The target is a TetR-family transcriptional regulator from Sediminispirochaeta, possibly only one domain of it. Proteins of this family typically bind DNA through a helical domain near the N-terminus.

Target sequence: MSSRPLISACALKLFAERGYDAVGVQEIVDAAGITKPSLYHHFGSKKGLLEQLIAPLFQEVNEALARAASYHHDLPRNLDQAAACFFSFAEKQPLFSRLMLSMIHAPLKSEARLVVQPWLEEQYHTFENLFRLASGDHGNMKGRSKPFAATFLGMLHTYVSLFLDGNTDFDERVRHEAVRQFSYGIYS

The binder is a nanobody, a single antibody domain that meets its target mainly through three loops, CDR1, CDR2 and CDR3. Its residues are numbered straight along the chain, not by an antibody scheme.

Starting nanobody: QVQLVESGGGSVQAGGSLRLSCAASGVTKYINLMGWFRQAPGKQREFVAAIWRYPDRTYYADSVKGRFTITRDNAKNTMYLQMDSLKPEDTAVYYCNALDLRIGSPITQYWGQGTQVTVSS

The two are predicted to dock like this:
């Protein structure tokens, strides 16, 4: 029972560094100083390890996004809070953020893409629902919730990528400019 | 360089409580997993508890669940182990541990010097 968090930590680093498909089980157990049977006892498979590793992390960020996106007739506040929580999570979890971006962009039908897909769909649904509700107060937005959600989520992912590459910090100015730039497109 | 220094060990009667501290220096955002291990005389070092930096997720060995609580103060870079309802079998040297998961480097474990906990019946 003593090795489970250690295996998860080693796997997270290796998956974030080289991508899920490029990392073998032997490399993970070598890094953790354990055996393959011990890893399989805890996780069942490499896929099981990935699923169990990312689930609590996606649950945390997606629940925070859902809270930020709870509509109370103030869409600008929702967008600012969603960006703030997403960027804050990326600052605190750079390895997971690298892994998330790599899985989102993995080849279709790859194991990594299939595993990440329900979590990504949850993020899209959160923002699609936000823009759908906001369209009740902003008639020009009706019927546009899907492209708005895709563009907003894409902006969040792009800024995380810039942060991970050392090309931006996440301060209030950067967040404000990103959300403001997006907002000009949706209110027109 | 990451350095870990334990404190708070001592002697206590069964049923008592102690709080261990692990002060960390040189910590980066890539030190995401920290924990406590213990080693009784003539036994192998065993896992006690671990905490992720974010999300705040904790793990406990079955033998300490419900009695021990791991917490972290990120502002002070200090990890704590609150040990309640102590038993003689909890007697051991307790070690603080941290994993460096930095991209581009091998995974490195850092260990403190250890602090003695003695629980008498």
């Amino acid at each position: 029972m003593s090795s489970r968090p250690l295996i998860s930590a080693c796997a997270l680093k290796l998956f974030a560094e080289r991508g899920y498909d490029a990392v073998g089980v032997q490399e993970i157990v070598d890094a953790a100083g354990i055996t393959k049977p011990s890893l399989y006892h805890h996780f069942g498979s490499k896929k099981g390890l990935l699923e169990q590793l990312i689930a609590p992390l996606f649950q945390e960020v997606n629940e925070a996004l859902a809270r930020a996106a709870s509509y109370h007739h103030d869409l600008p506040r929702n967008l600012d809070q969603a960006a703030a929580c997403f960027f804050s999570f990326a600052e605190k979890q750079p390895l997971f953020s690298r892994l998330m971006l790599s899985m989102i962009h993995a080849p279709l039908k790859s194991e990594a893409r299939l595993v990440v897909q329900p979590w990504l769909e949850e993020q899209y649904h959160t923002f699609e629902n936000l823009f759908r509700l906001a369209s009740g107060d902003h008639g020009n937005m009706k019927g546009r919730s899907k492209p708005f959600a895709a563009t907003f989520l894409g902006m969040l992912h792009t800024y995380v990528s810039l942060f991970l590459d050392g090309n931006t910090d996440f301060d209030e100015r950067v967040r404000h400019e990103a959300v403001r730039q997006f907002s000009y497109g949706i209110y027109s | 360089q990451v350095q870990l220094v334990e404190s708070g060990g001592g002697s206590v009667q069964a049923g008592g409580s102690l709080r261990l501290s692990c002060a960390a220096s040189g910590v980066t955002k890539y030190i995401n997993l920290m924990g406590w291990f213990r080693q009784a005389p003539g036994k192998q070092r065993e896992f006690v508890a671990a905490i992720w930096r974010y999300p705040d997720r904790t793990y406990y060995a079955d033998s300490v669940k419900g009695r021990f609580t791991i917490t972290r103060d990120n502002a002070k870079n200090t990890m704590y182990l609150q040990m309640d309802s102590l038993k003689p079998e909890d007697t051991a040297v307790y070690y603080c541990n941290a994993l460096d998961l930095r991209i581009g480097s091998p995974i490195t474990q850092y260990w403190g010097q250890g602090t003695q906990v003695t629980v008498s019946s």

Every structure here, and every gain, loss or null result, is a computed estimate, not a measurement.

In the starting model, the nanobody sits on the target's N-terminal stretch and on parts of two other regions, around P56 to E60 and Q93 to R98. Target P5 is a hub: binder L33, F47, A50 and Y59 all rest against it. From CDR2, W52 covers target S8, A9 and L12, while Y54 lies on K92 and Q93, P55 on L57 and E60, and R57 on P56. From CDR3, L101 reaches A9, K13 and L95, I103 reaches E17, L95 and R98, and I107 sits on C10 and K13. The CDR3 backbone also hydrogen-bonds to the target, from R102 and S105 to K13 and from G104 to E17. The site is therefore mixed: greasy patches interrupted by charged K13, E17, E60, K92 and R98.

Each candidate below changes two binder residues of the incumbent, the best design so far.

### Candidate 1: Y59T and I107Y

In CDR2, Y59 rests on target P5; in CDR3, I107 packs against C10 and K13. What happens if the first becomes a small threonine and the second a large tyrosine?

The pair is predicted to be strongly damaging, so the incumbent stays. Neither new side chain can be placed reliably by the model. A plausible reading is that threonine is too small to replace tyrosine's cover over P5, but the result belongs to both substitutions together.

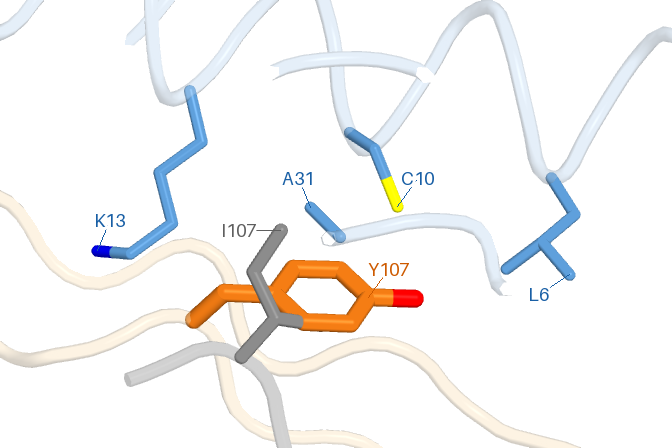
Close-up of I107Y, with the old side chain in gray, the new one in orange and target residues L6, C10, K13 and A31 in blue. These views use one predicted model apiece and draw its polar contacts as dashes; the description keeps to bonds found in a majority of the models.

### Candidate 2: D56P and I103E

D56, in CDR2, has no steady contact with the target. I103, in CDR3, packs on E17, L95 and R98. Does it help to put proline at 56 and a negative charge at 103?

This is a better predicted binder, and both substitutions are carried forward. E103 keeps its contact with L95 and R98, lets go of E17, and forms a salt bridge with R98. That pairing of opposite charges probably contributes. P56 still touches nothing steadily, though its share of the gain cannot be separated. Elsewhere, Y54 now reaches F89, while Y30 loses L95.

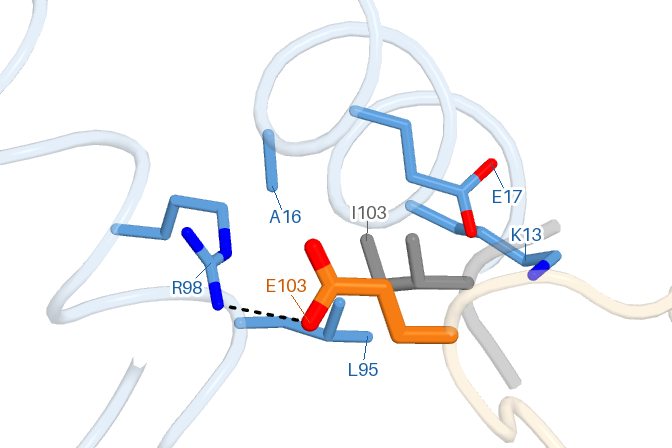
Close-up of I103E, with target residues K13, A16, E17, L95 and R98.

### Candidate 3: Y54F and P55V

Y54 now packs on target F89 and K92, and its backbone hydrogen-bonds to Q93. Its neighbor P55 touches E60. Can the tyrosine lose its hydroxyl while the proline becomes valine?

The pair is expected to reduce affinity, and the incumbent is kept. F54 sits on K92 and Q93 but loses F89 and the backbone hydrogen bond. V55 touches both L57 and E60, so it makes no fewer contacts than proline did. One possibility is that losing proline's rigidity disturbs this stretch of loop, though the pair does not show which substitution is responsible.

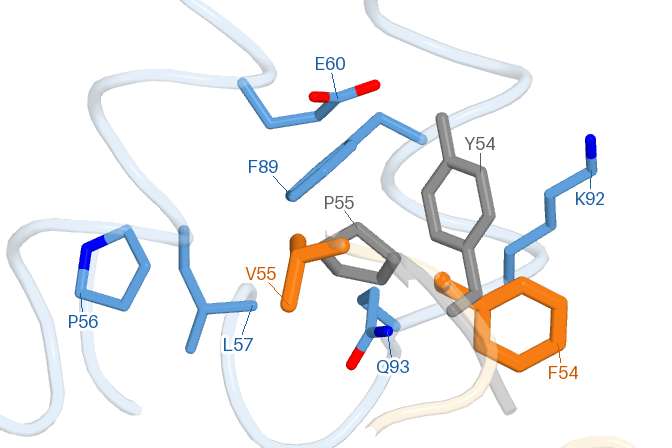
Close-up of Y54F and P55V, with target residues P56, L57, E60, F89, K92 and Q93.

### Candidate 4: P55R and R57L

P55 again starts against target E60, and binder R57 packs on target P56. Would an arginine facing E60, with a leucine facing P56, make better use of both neighbors?

The model says no, by a wide margin: this is a much poorer predicted binder, and neither substitution is kept. Neither new residue has a dependable position, so the hoped-for attraction between R55 and E60 cannot be confirmed. Arginine's much greater size may be hard to fit where proline sat.

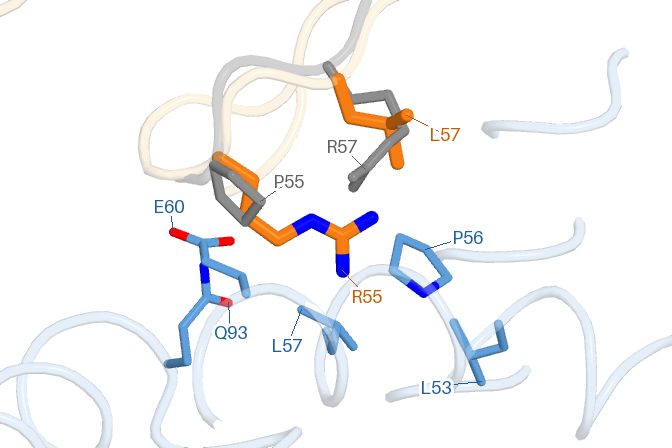
Close-up of P55R and R57L, with target residues L53, P56, L57, E60 and Q93.

### Candidate 5: W52V and R102Y

W52, in CDR2, packs on target A9. R102, in CDR3, contributes a hydrogen bond from its backbone to K13. What if the tryptophan shrinks to valine and the arginine becomes tyrosine?

The combination is expected to reduce affinity greatly, and the incumbent remains. V52 has only a marginal contact with P5, whereas Y102 keeps the backbone hydrogen bond. The lost bulk at 52 is the likelier weakness, but no candidate tests it alone.

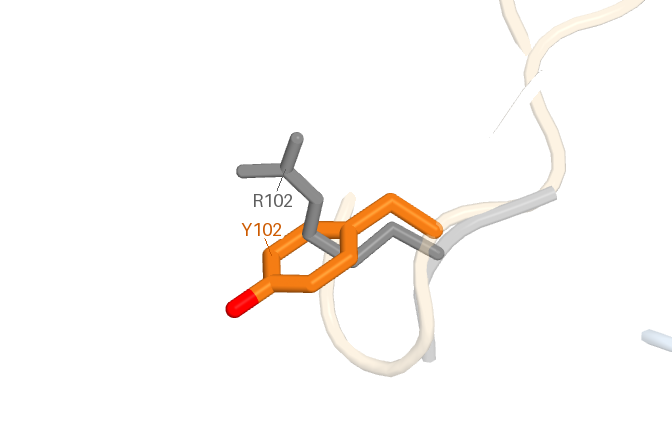
Close-up of R102Y, where no target residue is close enough to be drawn.

### Candidate 6: G104I and I107V

G104 offers a backbone hydrogen bond to target E17, and I107 packs on C10 and K13. Can CDR3 accept a bulky side chain at 104 if 107 is trimmed slightly?

It is a poorer predicted binder, so both positions stay as they were. I104 packs on K13 and L14 in place of the bond to E17, and V107 moves to A31. The rest of the loop changes too: E103 loses L95 and its salt bridge with R98, and S105 loses its backbone bond to K13, although L101 gains one. Adding a side chain where glycine had none probably forces the loop to shift.

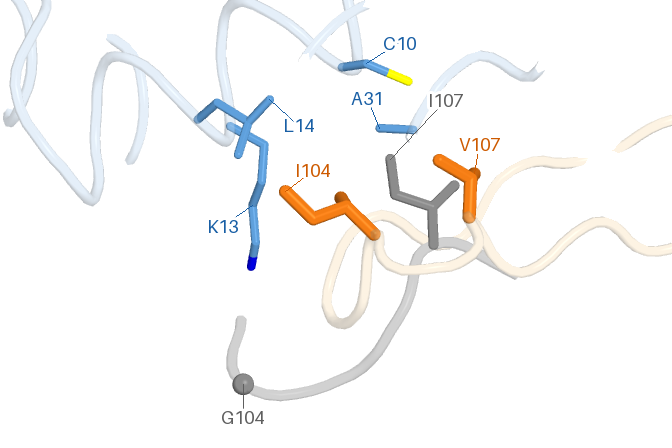
Close-up of G104I and I107V, with the old binder laid onto the new pose and target residues C10, K13, L14 and A31.

### Candidate 7: E103V and S105E

E103 packs on target L95 and R98 and forms the salt bridge with R98. S105 holds K13 through its backbone. What if the acid effectively moves from 103 to 105?

The substitutions are predicted to be damaging, and the incumbent holds. V103 touches only L95, while E105 preserves the backbone bond to K13. Losing the charge pairing with R98 is a reasonable explanation, but the new acid at 105 could also play a part.

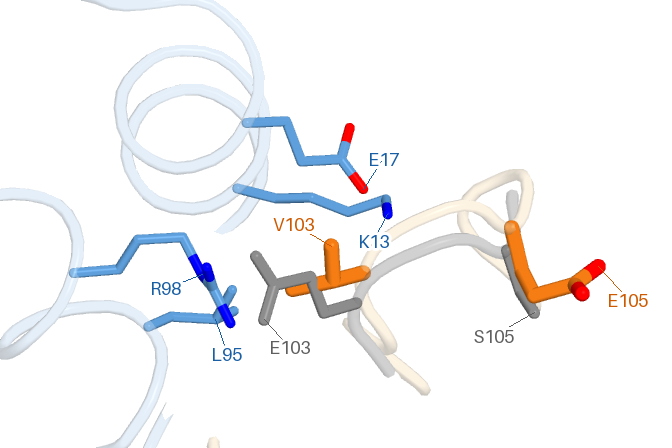
Close-up of E103V and S105E, with target residues K13, E17, L95 and R98.

### Candidate 8: L33F and I107F

L33, in CDR1, packs on target P5, and I107 on C10 and K13. Both are greasy already. Would a larger, aromatic phenylalanine at each fill the surface better?

This is a far poorer predicted binder, and neither phenylalanine is kept. Yet the contacts survive: F33 still meets P5, and F107 meets C10 and K13 and adds A31. The contact list therefore does not explain the drop. Crowding from the extra bulk is possible, at either position or both.

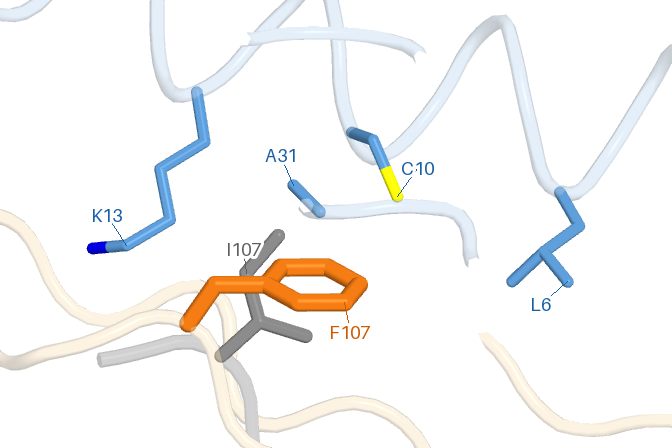
Close-up of I107F, with target residues L6, C10, K13 and A31.

### Candidate 9: A50L and R102V

A50, in CDR2, is a small residue against target P5. R102 supplies its backbone bond to K13. Is there room for leucine at 50, with valine at 102?

The pair is predicted to be severely damaging, and the incumbent stands. L50 still packs on P5 and V102 still makes the backbone bond, so the listed contacts again offer no explanation. Leucine may be too large for the space alanine occupies, but the change at 102 is not excluded as a cause.

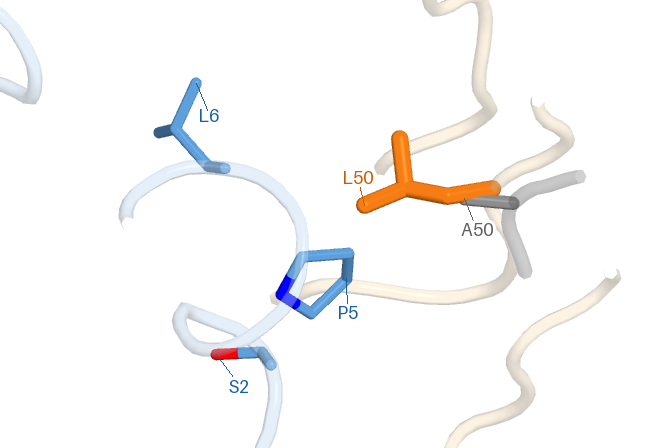
Close-up of A50L, with target residues S2, P5 and L6.

### Candidate 10: A50I and Y54H

A50 touches target P5; Y54 packs on F89 and K92 and bonds to Q93 through its backbone. How does the site respond to a branched isoleucine at 50 and a smaller, more polar ring at 54?

Affinity is expected to fall sharply, and both original residues remain. The model settles on no trustworthy position for either newcomer. Histidine may cover F89 and K92 less well than tyrosine does, although isoleucine's added size is an equally open explanation.

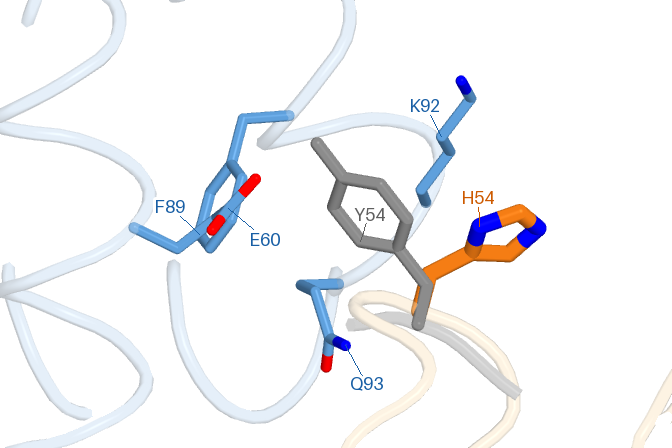
Close-up of Y54H, with target residues E60, F89, K92 and Q93.

### Candidate 11: Y54T and L101Y

Y54 has the same role as before, and L101, in CDR3, packs on target A9 and L95. What if the aromatic ring leaves 54 and another appears at 101?

The result is a much poorer predicted binder, and the incumbent is unchanged. Neither T54 nor Y101 is placed with confidence. Threonine has no ring to spread over F89 and K92, which probably hurts, but the tyrosine at 101 is untested on its own.

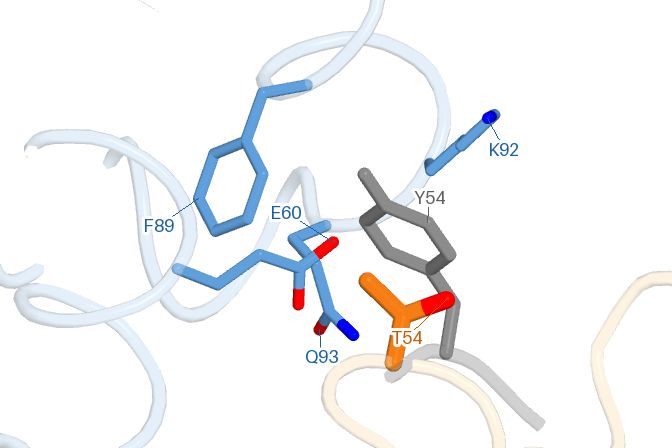
Close-up of Y54T, with target residues E60, F89, K92 and Q93.

### Candidate 12: E103Y and Q109E

E103 packs on target L95 and R98, with its salt bridge to R98. Q109, late in CDR3, has no steady contact. Is it worth giving up the charge pairing for an aromatic ring, with an acid added at 109?

This pair is predicted to be advantageous, and both substitutions join the incumbent. Y103 packs on E17, L95 and R98, trading the salt bridge for broader contact. Tyrosine's larger surface plausibly suits this mixed patch. E109 still makes no steady contact, so its contribution is unknown.

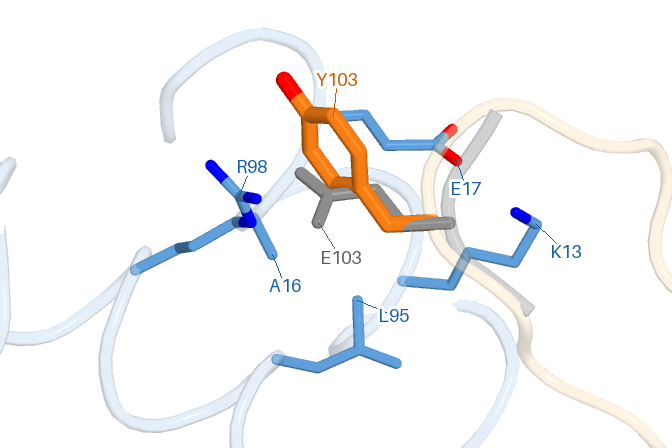
Close-up of E103Y, with target residues K13, A16, E17, L95 and R98.

### Candidate 13: S105D and I107D

S105 bonds to target K13 through its backbone, and I107 packs on C10 and K13. Since K13 is positively charged, would two aspartates nearby draw it in?

They are expected to reduce affinity by a large amount, and the incumbent stays in place. Neither aspartate has a reliable position, so no attraction to K13 can be claimed. Replacing greasy isoleucine with a charged residue probably costs packing that the charge does not repay.

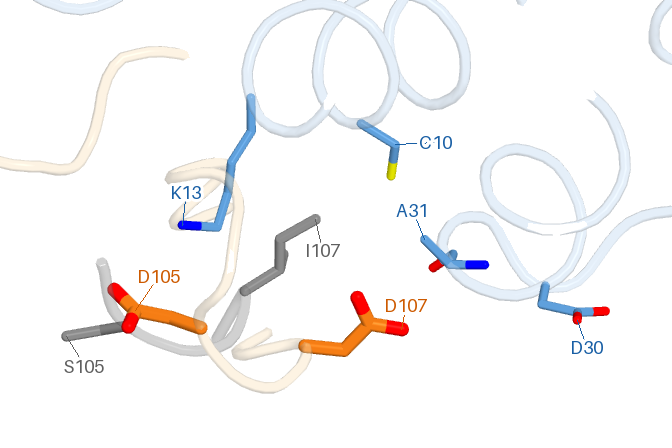
Close-up of I107D and S105D, with the variant laid onto the earlier design's pose and target residues C10, K13, D30 and A31.

### Candidate 14: Y103D and G104K

Y103 packs on target E17, L95 and R98, and G104 bonds to E17 through its backbone. Could a short acid at 103 pair with R98 while a lysine at 104 sits near E17?

The substitutions are predicted to be highly damaging, and neither is adopted. D103 does form a salt bridge with R98, but it also lies close to E17, which carries the same negative charge. That repulsion, along with the lost aromatic surface, may outweigh the pairing. K104 keeps the backbone bond, while L101 loses K13 and L95.

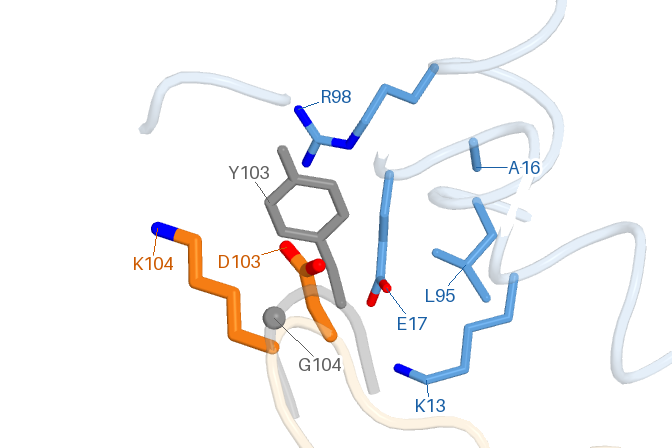
Close-up of Y103D and G104K, with target residues K13, A16, E17, L95 and R98.

### Candidate 15: Y54F and R57V

In the incumbent, Y54 packs on target E60, F89 and K92, its side chain hydrogen-bonds to E60, and its backbone bonds to Q93. Binder R57 packs on target P56. Can the site spare both the hydroxyl and the arginine's charge?

It can, according to the model: this is a better predicted binder, and both substitutions are carried forward. F54 keeps all the packing and the backbone bond, losing only the side-chain bond to E60. V57 still covers P56, and Y59 gains R4. An uncharged side chain may simply suit P56 better, though the pair does not isolate that effect.

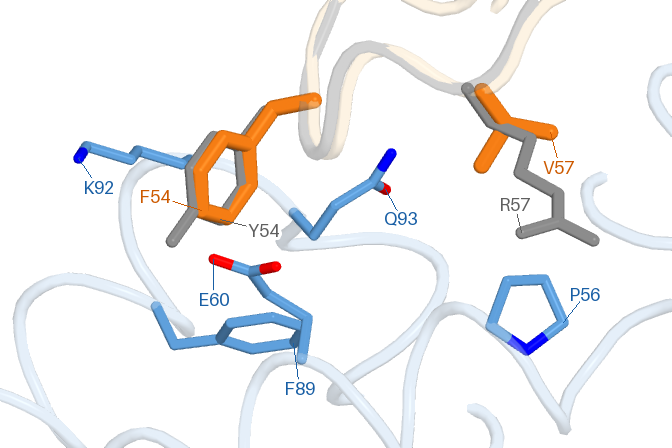
Close-up of Y54F and R57V, with target residues P56, E60, F89, K92 and Q93.

### Candidate 16: I31N and Y103E

I31, in CDR1, has no steady target contact. Y103 packs on target E17, L95 and R98. Does restoring the acid at 103, with a polar residue at 31, improve the current design?

This is a poorer predicted binder, and Y103 and I31 remain. E103 touches the same three residues and regains the salt bridge with R98, so a simple tally of contacts would not foresee the loss. Its negative charge beside E17 is one possible cost; N31 still touches nothing steadily, but its influence cannot be ruled out.

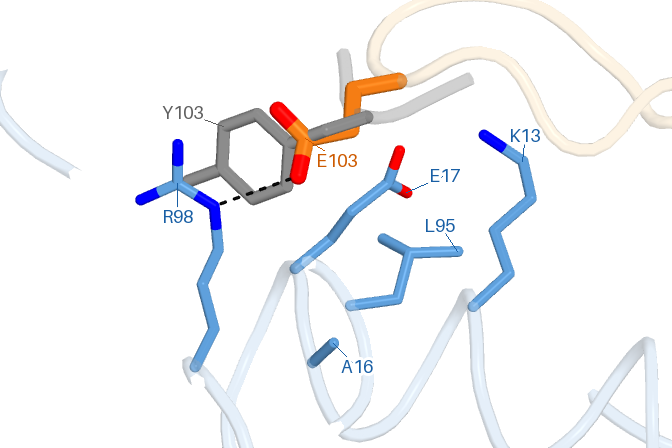
Close-up of Y103E, with target residues K13, A16, E17, L95 and R98.

### Candidate 17: M34L and P55I

M34, in CDR1, has no steady contact, and P55 packs on target L57 and E60. Would leucine at 34 and a larger greasy residue at 55 be accepted?

The pair is expected to reduce affinity, and the incumbent is retained. I55 still meets L57 and E60, but F54 loses E60 and F89, and W52 loses S8. The side chain of N32 gains a hydrogen bond to the backbone of K92. Without proline's stiffness, the neighboring loop may settle differently, although M34L is not cleared.

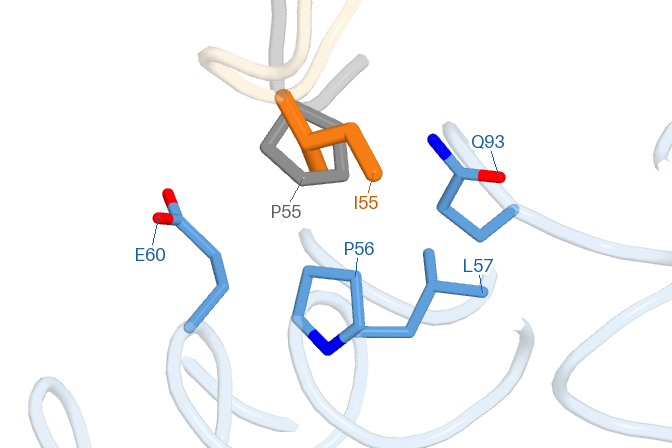
Close-up of P55I, with target residues P56, L57, E60 and Q93.

### The final design

The last incumbent is the overall best: the starting nanobody with Y54F, D56P, R57V, I103Y and Q109E. It is a far better predicted binder than the start, and its modelled interface is confident.

Final nanobody: QVQLVESGGGSVQAGGSLRLSCAASGVTKYINLMGWFRQAPGKQREFVAAIWRFPPVTYYADSVKGRFTITRDNAKNTMYLQMDSLKPEDTAVYYCNALDLRYGSPITEYWGQGTQVTVSS

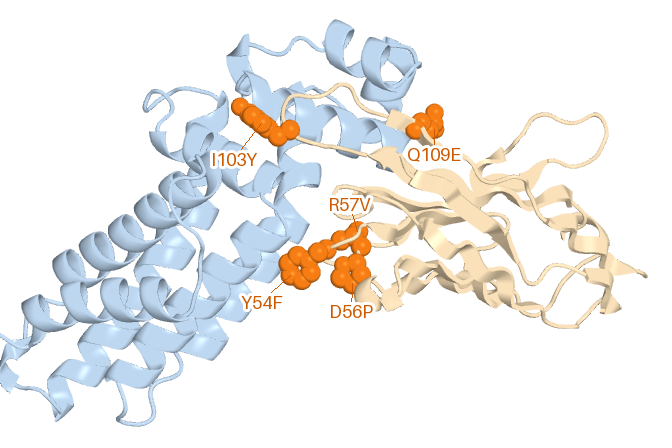
The whole final complex, with the target in pale blue, the binder in pale orange and the side chains that differ from the start as orange spheres.

### What this target wants from a binder

Because every candidate changes two residues, these lessons are what the predictions favor, not proven effects of single positions.

Around target P5, they favor a close greasy fit: L33, F47, Y59 and a small A50. Both larger residues tried at 50 come with steep predicted losses. Beside it, W52 covers S8, A9 and L12, and the one candidate that shrinks it fares badly.

Position 54 appears to want a large aromatic ring over E60, F89 and K92. Phenylalanine appears in one losing pair and one winning pair, so the hydroxyl seems dispensable; histidine and threonine appear only in heavy losses. At 55, proline is favored over valine, isoleucine and arginine, even though the first two keep its contacts. At 57, valine over target P56 is accepted in a winning pair.

In CDR3, position 103 favors tyrosine across E17, L95 and R98. Glutamate also works, in that it appears in a gain over isoleucine, but a salt bridge to R98 does not guarantee improvement. I107 is best left alone: tyrosine, phenylalanine, valine and aspartate all appear in losing pairs. G104 and S105 are also safest unchanged, since their backbones hold E17 and K13.

What to avoid, then, is extra bulk at 50 or 107, a lost ring at 54, and acids placed near K13 in the hope that charge alone will pay. Contact counts also deserve caution, because several candidates keep their contacts and are still predicted to bind less well.